# Designing a minibinder for an IS200-like transposase

Our target is an IS200-like transposase from Algoriphagus, or possibly one domain of it. The site centers on a strand running from its His46 to Val51. Nearby lie a loop containing Asp44, a helical stretch from Val28 to Ala40, and another from Leu109 to Asp120.

The target sequence: MRHSHSDIWTHLVFSTKGHKPSIDSLKVDIIKQGLGDFIASIPDQHGTFCVLVDHFHMLIKLPENLSVNQLAEQIQELISQRLRQEGFDPDTLEWDSDYHAHSVSLNRLSMEKSLIERQDIKHKEISLKEELKFLGL

The starting binder, 71 residues long: SNYPFDVKVIPLKDKYIITILVPEINSGQVMQVPKDDIELIKENVRIFSEFSGLSYDLLLEGVLEKVREVQ

Here is the predicted structure of the unmutated complex.
């Protein structure tokens, strides 16, 4: 039985320890698959992710039954478990235990699209990926 | 595929699980949408278009093509 509604979108960033560029192409694939599976495991959930060499992003609706910290911990544990299951030595990739999180308005995403289009008029291209890096890195 | 992204659609009883992957930028999206809710598909595609920098129209075309293949 559900009587409450929340529509809070969170942008989470998880970094490698010391910002080392230790997420190689094999680990990228494992992390992408893990993030996709995580989103699919939560009923009615949607999420967007990007994986770089020293961090990964997730834009996801905060599940109504989780705090941001609980959500972040579940993501961190899932990714660590998936890498161990694939046989990667934990010494080759260590994670910063801290994460970054902030709320994101869907109106802000629309505003950032308009800003990107205006910069294209000025002959400069700024992708959403670059805007998210600026705001959350 | 003819798109710079891959789309997979898993039909369940009452919904689709739709995955979009963009290998060249290591980005993706997963959405779970009721089969009769095209507006929710569009909303999520709009979010991913903003996130990835890919064209909304191109993403939506690719997604709807794959949805039609499993109908």
């Amino acid at each position: 039985m559900r009587h409450s509604h929340s529509d809070i979108w969170t942008h989470l960033v998880f970094s490698t320890k010391g910002h080392k560029p230790s997420i190689d192409s094999l680990k990228v694939d494992i992390i992408k698959q893990g993030l996709g599976d995580f989103i699919a495991s939560i009923p009615d959930q949607h999420g967007t992710f990007c994986v770089l060499v020293d961090h990964f992003h997730m834009l996801i609706k905060l599940p109504e039954n989780l705090s941001v910290n609980q959500l972040a911990e579940q993501i961190q544990e899932l990714i660590s478990q998936r890498l161990r299951q694939e046989g990667f030595d934990p010494d080759t990739l260590e994670w910063d235990s801290d994460y970054h999180a902030h709320s994101v308005s869907l109106n802000r995403l629309s505003m950032e699209k308009s800003l990107i289009e205006r910069q294209d008029i000025k002959h400069k291209e700024i992708s959403l990926k670059e805007e998210l890096k600026f705001l959350g890195l | 595929s003819n798109y710079p992204f891959d789309v997979k659609v898993i039909p369940l009883k009452d919904k689709y699980i739709i995955t979009i992957l963009v290998p060249e930028i290591n980005s993706g999206q997963v959405m779970q949408v009721p089969k009769d809710d095209i507006e929710l598909i569009k909303e999520n595609v709009r979010i991913f278009s903003e996130f990835s920098g890919l064209s909304y129209d191109l993403l939506l075309e690719g997604v709807l093509e794959k949805v039609r293949e499993v109908q």

The binder lays its third strand alongside the target's strand, pairing backbone to backbone, while its first helix rests against the neighboring side chains. Nothing here has been assayed: all structures and effects on binding are a model's predictions. We compare each variant with the parent sequence, meaning the best design so far. Changes always refer to the binder.

## The binder's helix, its third strand and a nearby loop

We begin with p.Gly53Lys, in a loop where the glycine makes no lasting contact with the target. Computed binding goes down sharply. The lysine finds no stable partner either, and the binder's Ser27 loses its hydrogen bond to the backbone of target Phe49. The local contacts do not explain this, although the loop may need a backbone shape that glycine adopts more easily.

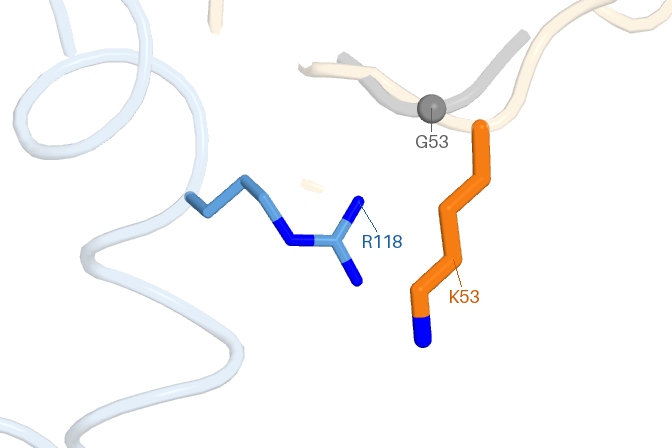
The change p.Gly53Lys near target Arg118, with the old binder laid onto the new pose; in close-ups the old side chain is gray, the new one orange and target residues blue. These views use one predicted model apiece and draw its polar contacts as dashes; a bond that most other predictions lack is treated as absent in the text.

In the first helix, p.Leu40Gly removes a side chain that rests against target His46. This variant is much less likely to bind, by the model. Glycine leaves His46 untouched, and although the binder's Met31 and Asn44 form new contacts with that histidine, the Ser27 hydrogen bond disappears. Probably we lose both a nonpolar cover for the ring and some helix stability.

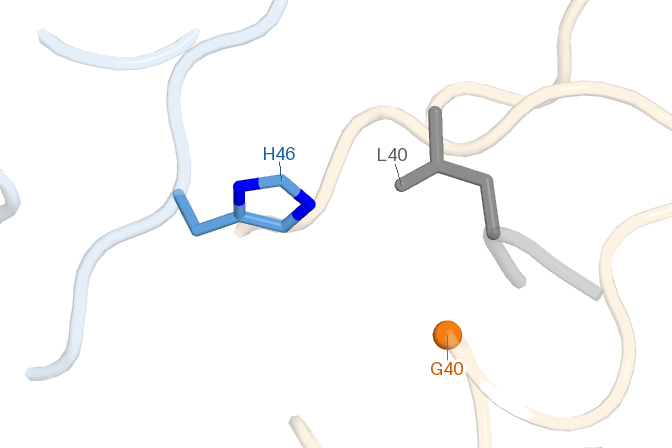
The change p.Leu40Gly beside target His46.

Now take that serine itself, with p.Ser27Asn. Besides bonding to the target's Phe49 backbone, it sits against Cys50. The calculation strongly disfavors the asparagine and yields no reliable placement for the binder, so we cannot read new contacts. A plausible explanation is that a small hydroxyl fits beside the paired strands where a longer amide does not.

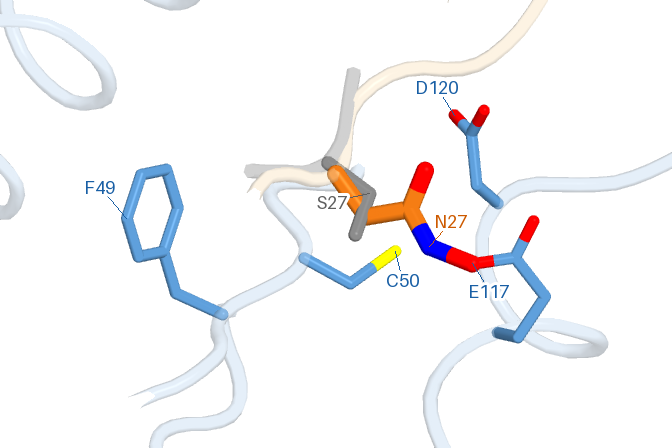
The change p.Ser27Asn with target Phe49, Cys50, Glu117 and Asp120.

Back on the helix, p.Ile47Trp puts a large ring system in place of an isoleucine touching target Leu106. It scores far below the parent sequence. Tryptophan reaches target Leu109 and Lys113, but the binder moves. Despite new contacts elsewhere, its Phe48 leaves target Thr48, and its Ser27 and Gln32 each lose a hydrogen bond. The bulk seems to push the interface out of alignment.

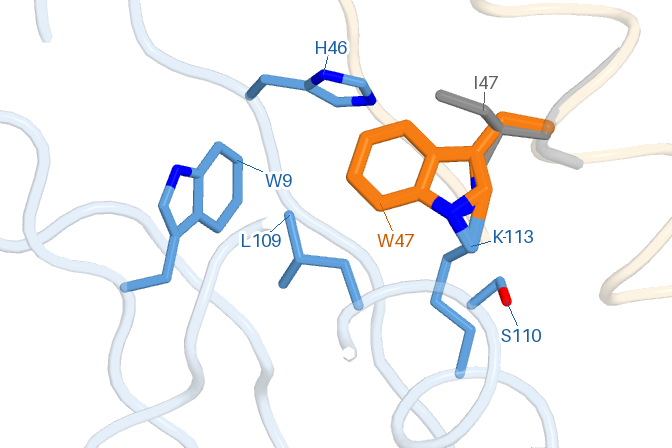
The change p.Ile47Trp near target Trp9, Leu109 and Lys113, with the old binder laid onto the new pose.

On the strand, p.Gln29Phe replaces a glutamine that hydrogen-bonds to target Thr48. Here computed binding falls a long way. The ring lies against target Gly47 and Thr48, but has no polar group to continue the bond. Hydrogen bonds from the binder's Ser27 and Gln32 also go, as does the salt bridge between its Lys15 and target Asp44. Nonpolar contact alone appears insufficient at this position.

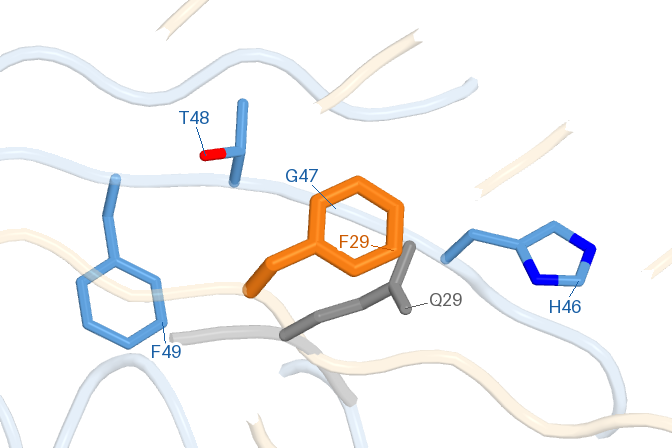
The change p.Gln29Phe beside target His46 through Phe49.

The helix also touches target His46 through an asparagine, which p.Asn44Lys makes longer and positively charged. By the model, binding becomes far less likely, and the complex has no dependable arrangement. We can only suggest that lysine's length or charge suits the histidine's surroundings poorly.

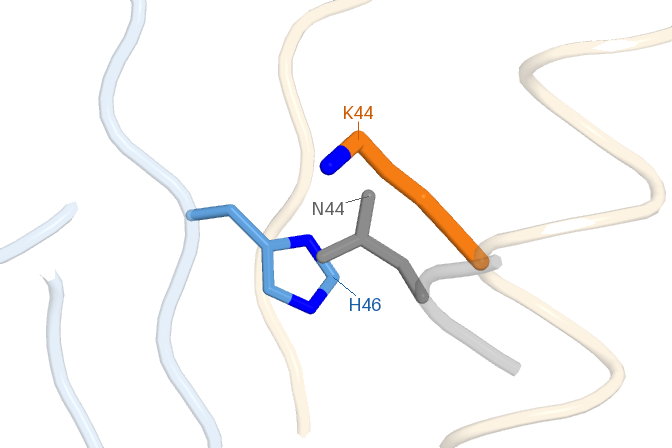
The change p.Asn44Lys next to target His46.

## Where the strands pair

With p.Gly28Tyr, we add a side chain to a residue whose backbone hydrogen-bonds to that of target Phe49. The result scores well below the parent sequence, and the model cannot settle on a binding position. Tyrosine has the same backbone bonding groups, so the likely problem is space: glycine may let the strands approach where a ring would obstruct them.

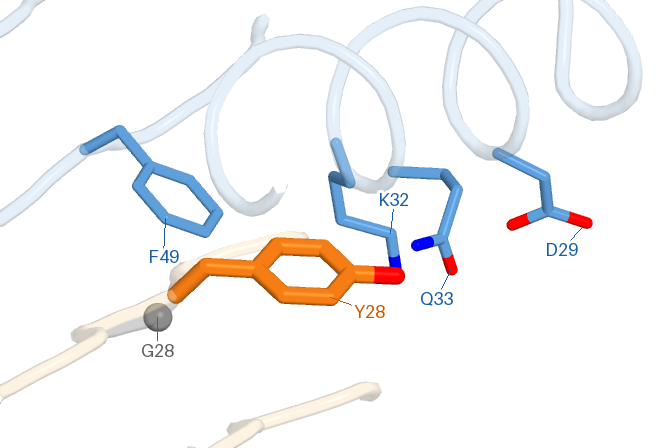
The change p.Gly28Tyr, with the variant laid onto the earlier design's pose, near target Asp29, Lys32, Gln33 and Phe49.

Two residues back comes p.Asn26Ile. The asparagine touches target Val28 and pairs through its backbone with Val51. Isoleucine is heavily disfavored by the calculation, again without a trustworthy pose. Although isoleucine generally suits strands, its branched, nonpolar side chain may fit badly at this end, near the target's charged Lys32.

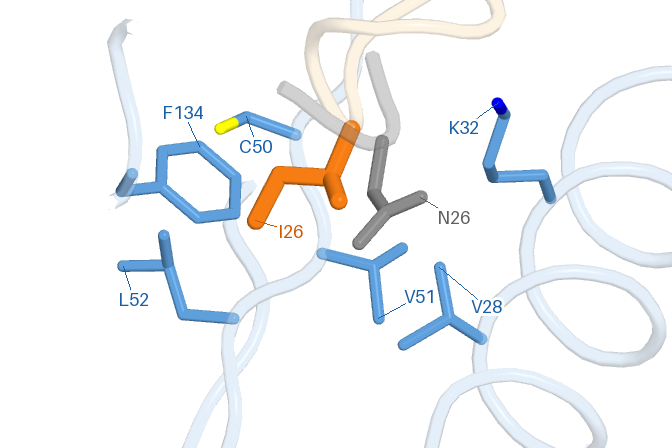
The change p.Asn26Ile among target Val28, Lys32, Cys50 and Val51.

## The helix facing target Leu109

Next, p.Glu50Asn shortens and neutralizes a glutamate lying against target Leu109 and Lys113. Computed binding goes up, and this variant becomes the parent sequence. The asparagine forms a hydrogen bond to the backbone of Leu109. Its amide can donate to a backbone carbonyl, which a carboxylate cannot, and removing a negative charge near target Glu112 may also help.

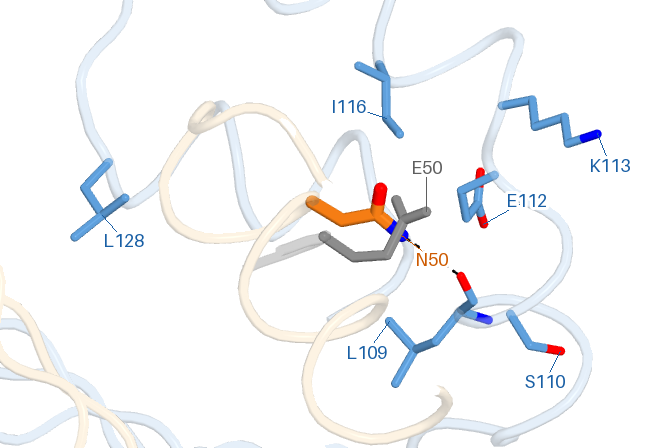
The change p.Glu50Asn with target Leu109, Glu112, Lys113 and Ile116.

One helical turn away, p.Arg46Tyr replaces an arginine that only grazes target Leu109 and Ser110. The variant is less likely to bind, according to the model. Tyrosine holds no persistent contact, even though the binder's Asn50 now reaches target Lys113 and its Phe51 reaches Leu59. These contacts leave the decline unexplained; arginine's charge or its preference for helices might matter.

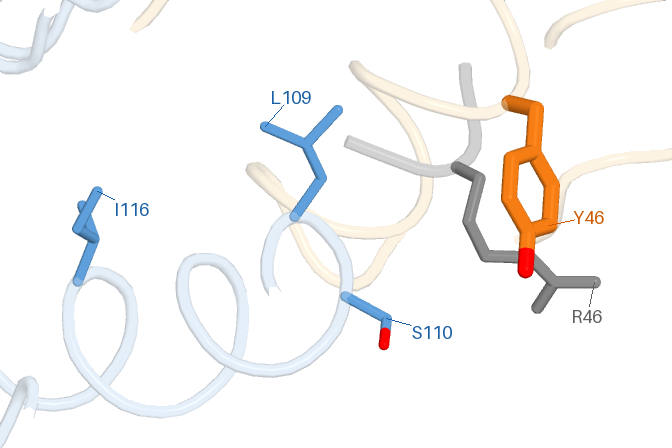
The change p.Arg46Tyr near target Leu109, Ser110 and Ile116.

Then p.Asn50Asp keeps the shape of the asparagine bonded to target Leu109, but turns its amide into a carboxylate. We see a steep drop in computed binding. Aspartate loses the hydrogen bond and keeps no regular contact. Since both acidic residues fare worse than asparagine, a neutral donor, rather than shortness alone, is probably what this position needs.

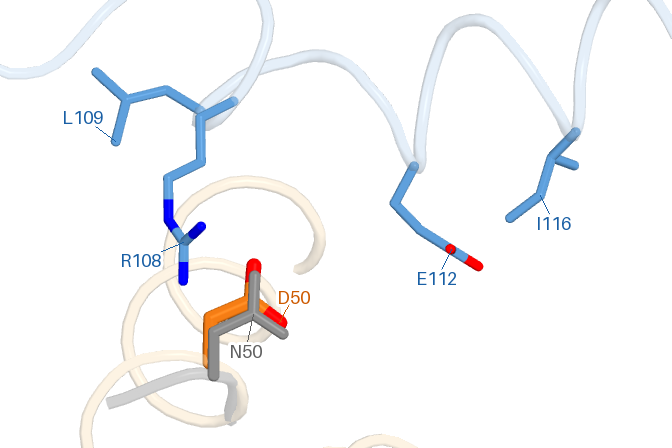
The change p.Asn50Asp with target Arg108, Leu109, Glu112 and Ile116.

In the current parent sequence, the binder's Ile47 leans on target Leu109, and p.Ile47Leu simply moves its branch point. The calculation disfavors this by a wide margin. Leucine falls out of contact and the binder repositions, losing the hydrogen bonds from its Gln29 to target Thr48 and its Gln32 to target Gln45. Its Leu40 also leaves target His46. Taken with tryptophan, this suggests that isoleucine's particular shape helps seat the helix.

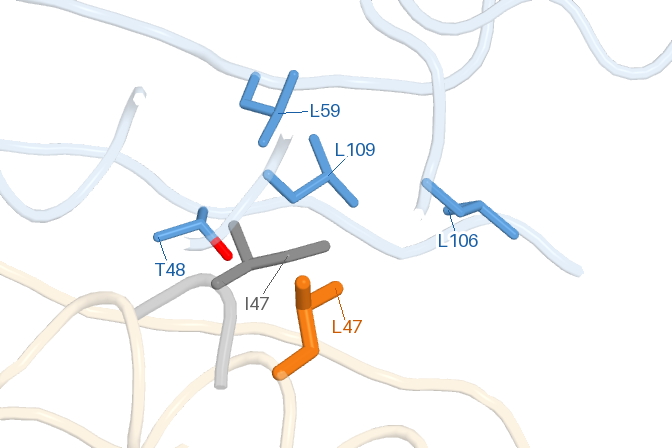
The change p.Ile47Leu among target Thr48, Leu59, Leu106 and Leu109.

## Around target Cys50 and Thr48

Just before the binder's third strand, p.Ile25Ala trims a loop residue that brushes target Cys50 and Val51. It scores below the parent sequence. Alanine retains the same faint contacts, so they offer little explanation. Perhaps isoleucine fills space that supports the start of the strand.

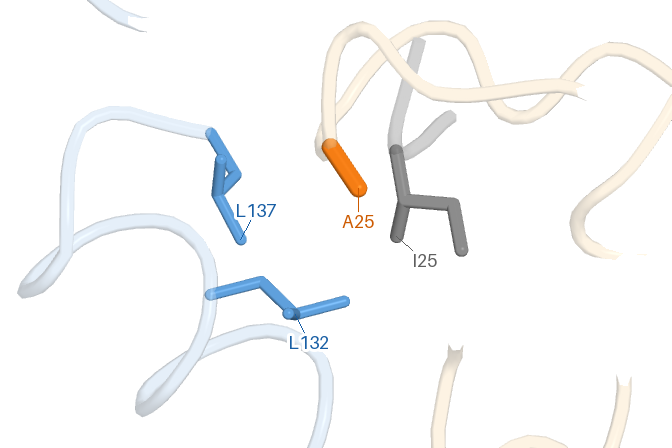
The change p.Ile25Ala near target Leu132 and Leu137.

On the helix, p.Phe51Val shrinks a residue whose ring spans target Thr48, Phe49 and Cys50. Computed binding goes down greatly, and no credible pose emerges. Valine presumably cannot reach far enough from the helix to cover this stretch of the target's strand.

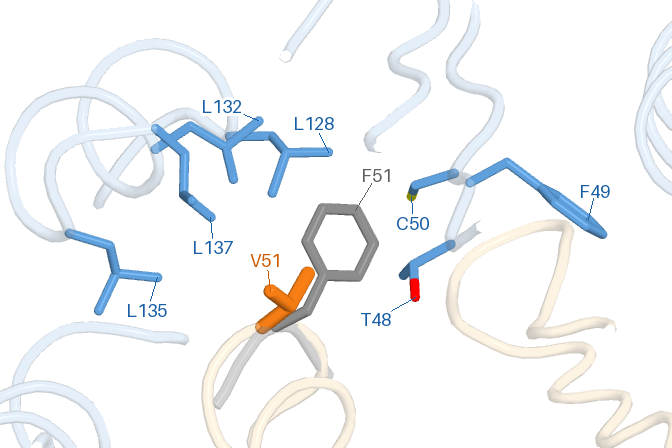
The change p.Phe51Val, with the variant laid onto the earlier design's pose, near target Thr48, Phe49, Cys50 and Leu128.

What about p.Phe51Tyr, which adds a hydroxyl to that same ring over the target's strand? This too is much less likely to bind, by the model. Tyrosine touches target Thr48 and Leu59, but no longer Phe49 or Cys50, and the binder's Asn26 loses a hydrogen bond it has been making to target Lys32. The hydroxyl may be hard to accommodate in a space that needs a large but wholly nonpolar group.

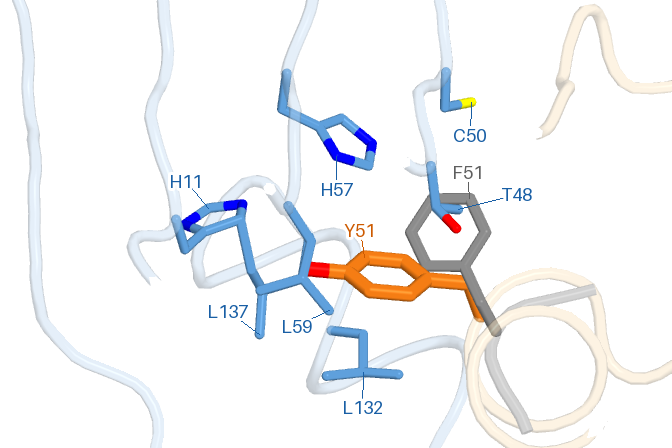
The change p.Phe51Tyr with target His11, Thr48, Cys50, His57 and Leu59.

We return to the loop for p.Ile25Phe, enlarging the isoleucine that lightly meets target Cys50 and Val51. The calculation disfavors it strongly. Phenylalanine only skims Cys50, and the binder's Gln29 loses its bond to target Thr48. With both a smaller and a larger residue faring worse, isoleucine may be the size that positions the adjoining strand, though the contacts do not establish that.

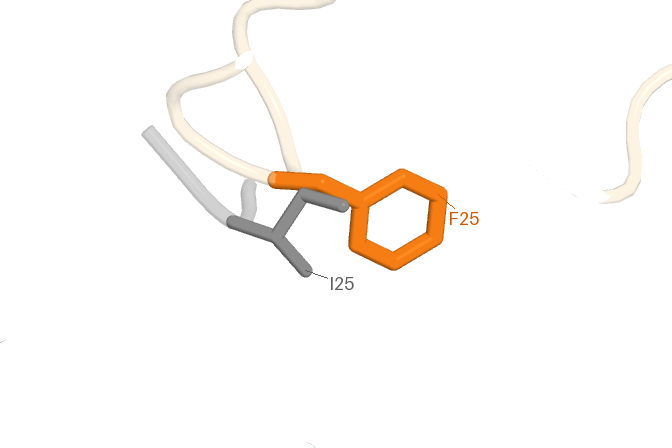
The change p.Ile25Phe, with no target residue close enough to be drawn.

Along the strand, p.Gln29His exchanges the glutamine bonded to target Thr48 for an imidazole ring. This variant scores above the parent sequence and takes its place. Histidine keeps the Thr48 hydrogen bond, lies against target Gly47 and adds a bond to its backbone. The binder adjusts its position: its Asn26 now rests against target Lys32, and its Phe51 trades target Phe49 for Ile116. Histidine seems to combine the ring contact we saw with phenylalanine and the polar bonding of glutamine.

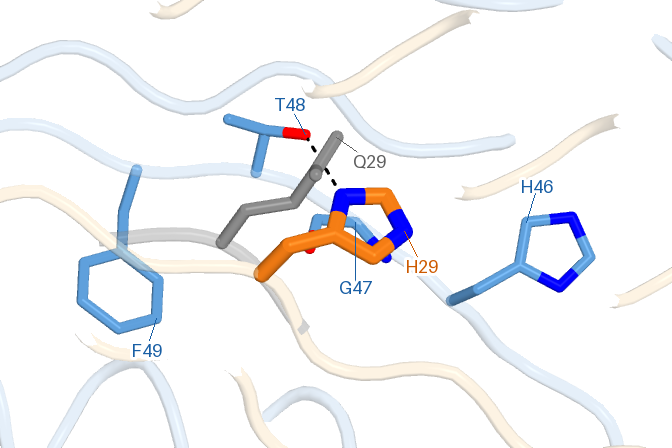
The change p.Gln29His beside target His46 through Phe49.

## The interface as a whole

The best design overall carries p.Gln29His + p.Glu50Asn. It is much more likely to bind than the starting design, by the model, and its interface is predicted with confidence.

The final sequence: SNYPFDVKVIPLKDKYIITILVPEINSGHVMQVPKDDIELIKENVRIFSNFSGLSYDLLLEGVLEKVREVQ

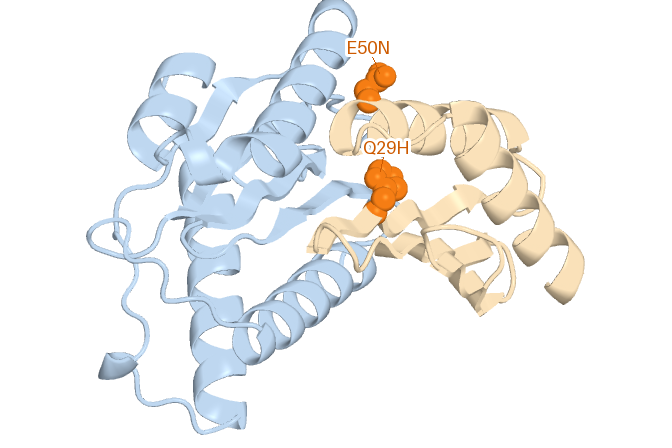
The whole final complex, with the target pale blue, the binder pale orange and the side chains that differ from the start as orange spheres.

So what does this target want? The predictions favor close backbone pairing of the binder's Asn26, Gly28 and Val30 with target Val51, Phe49 and Gly47. They favor a polar amide at binder position 26, a small hydroxyl at 27, glycine at 28, and a ring that can hydrogen-bond at 29. The binder's Leu21, Val30, Gln32 and Phe48 also contribute contacts, but we have not varied them.

On the binder's helix, the predictions favor Leu40 and the neutral Asn44 against target His46, and the branched Ile47 against target Trp9 and Leu109. Position 50 does best with a neutral amide, which still touches Leu109 in the final model, although its hydrogen bond is no longer seen. Position 51 calls for a nonpolar aromatic ring among target Thr48, Cys50, Leu59 and Ile116.

The calculations argue against crowding the paired strands, putting an acid at binder position 50 or lysine at 44, and stripping away the side chain at 40. They also caution against assuming that similar residues are interchangeable at 47 and 51. Even where direct contact is sparse, they favor keeping the binder's Ile25, Arg46 and Gly53.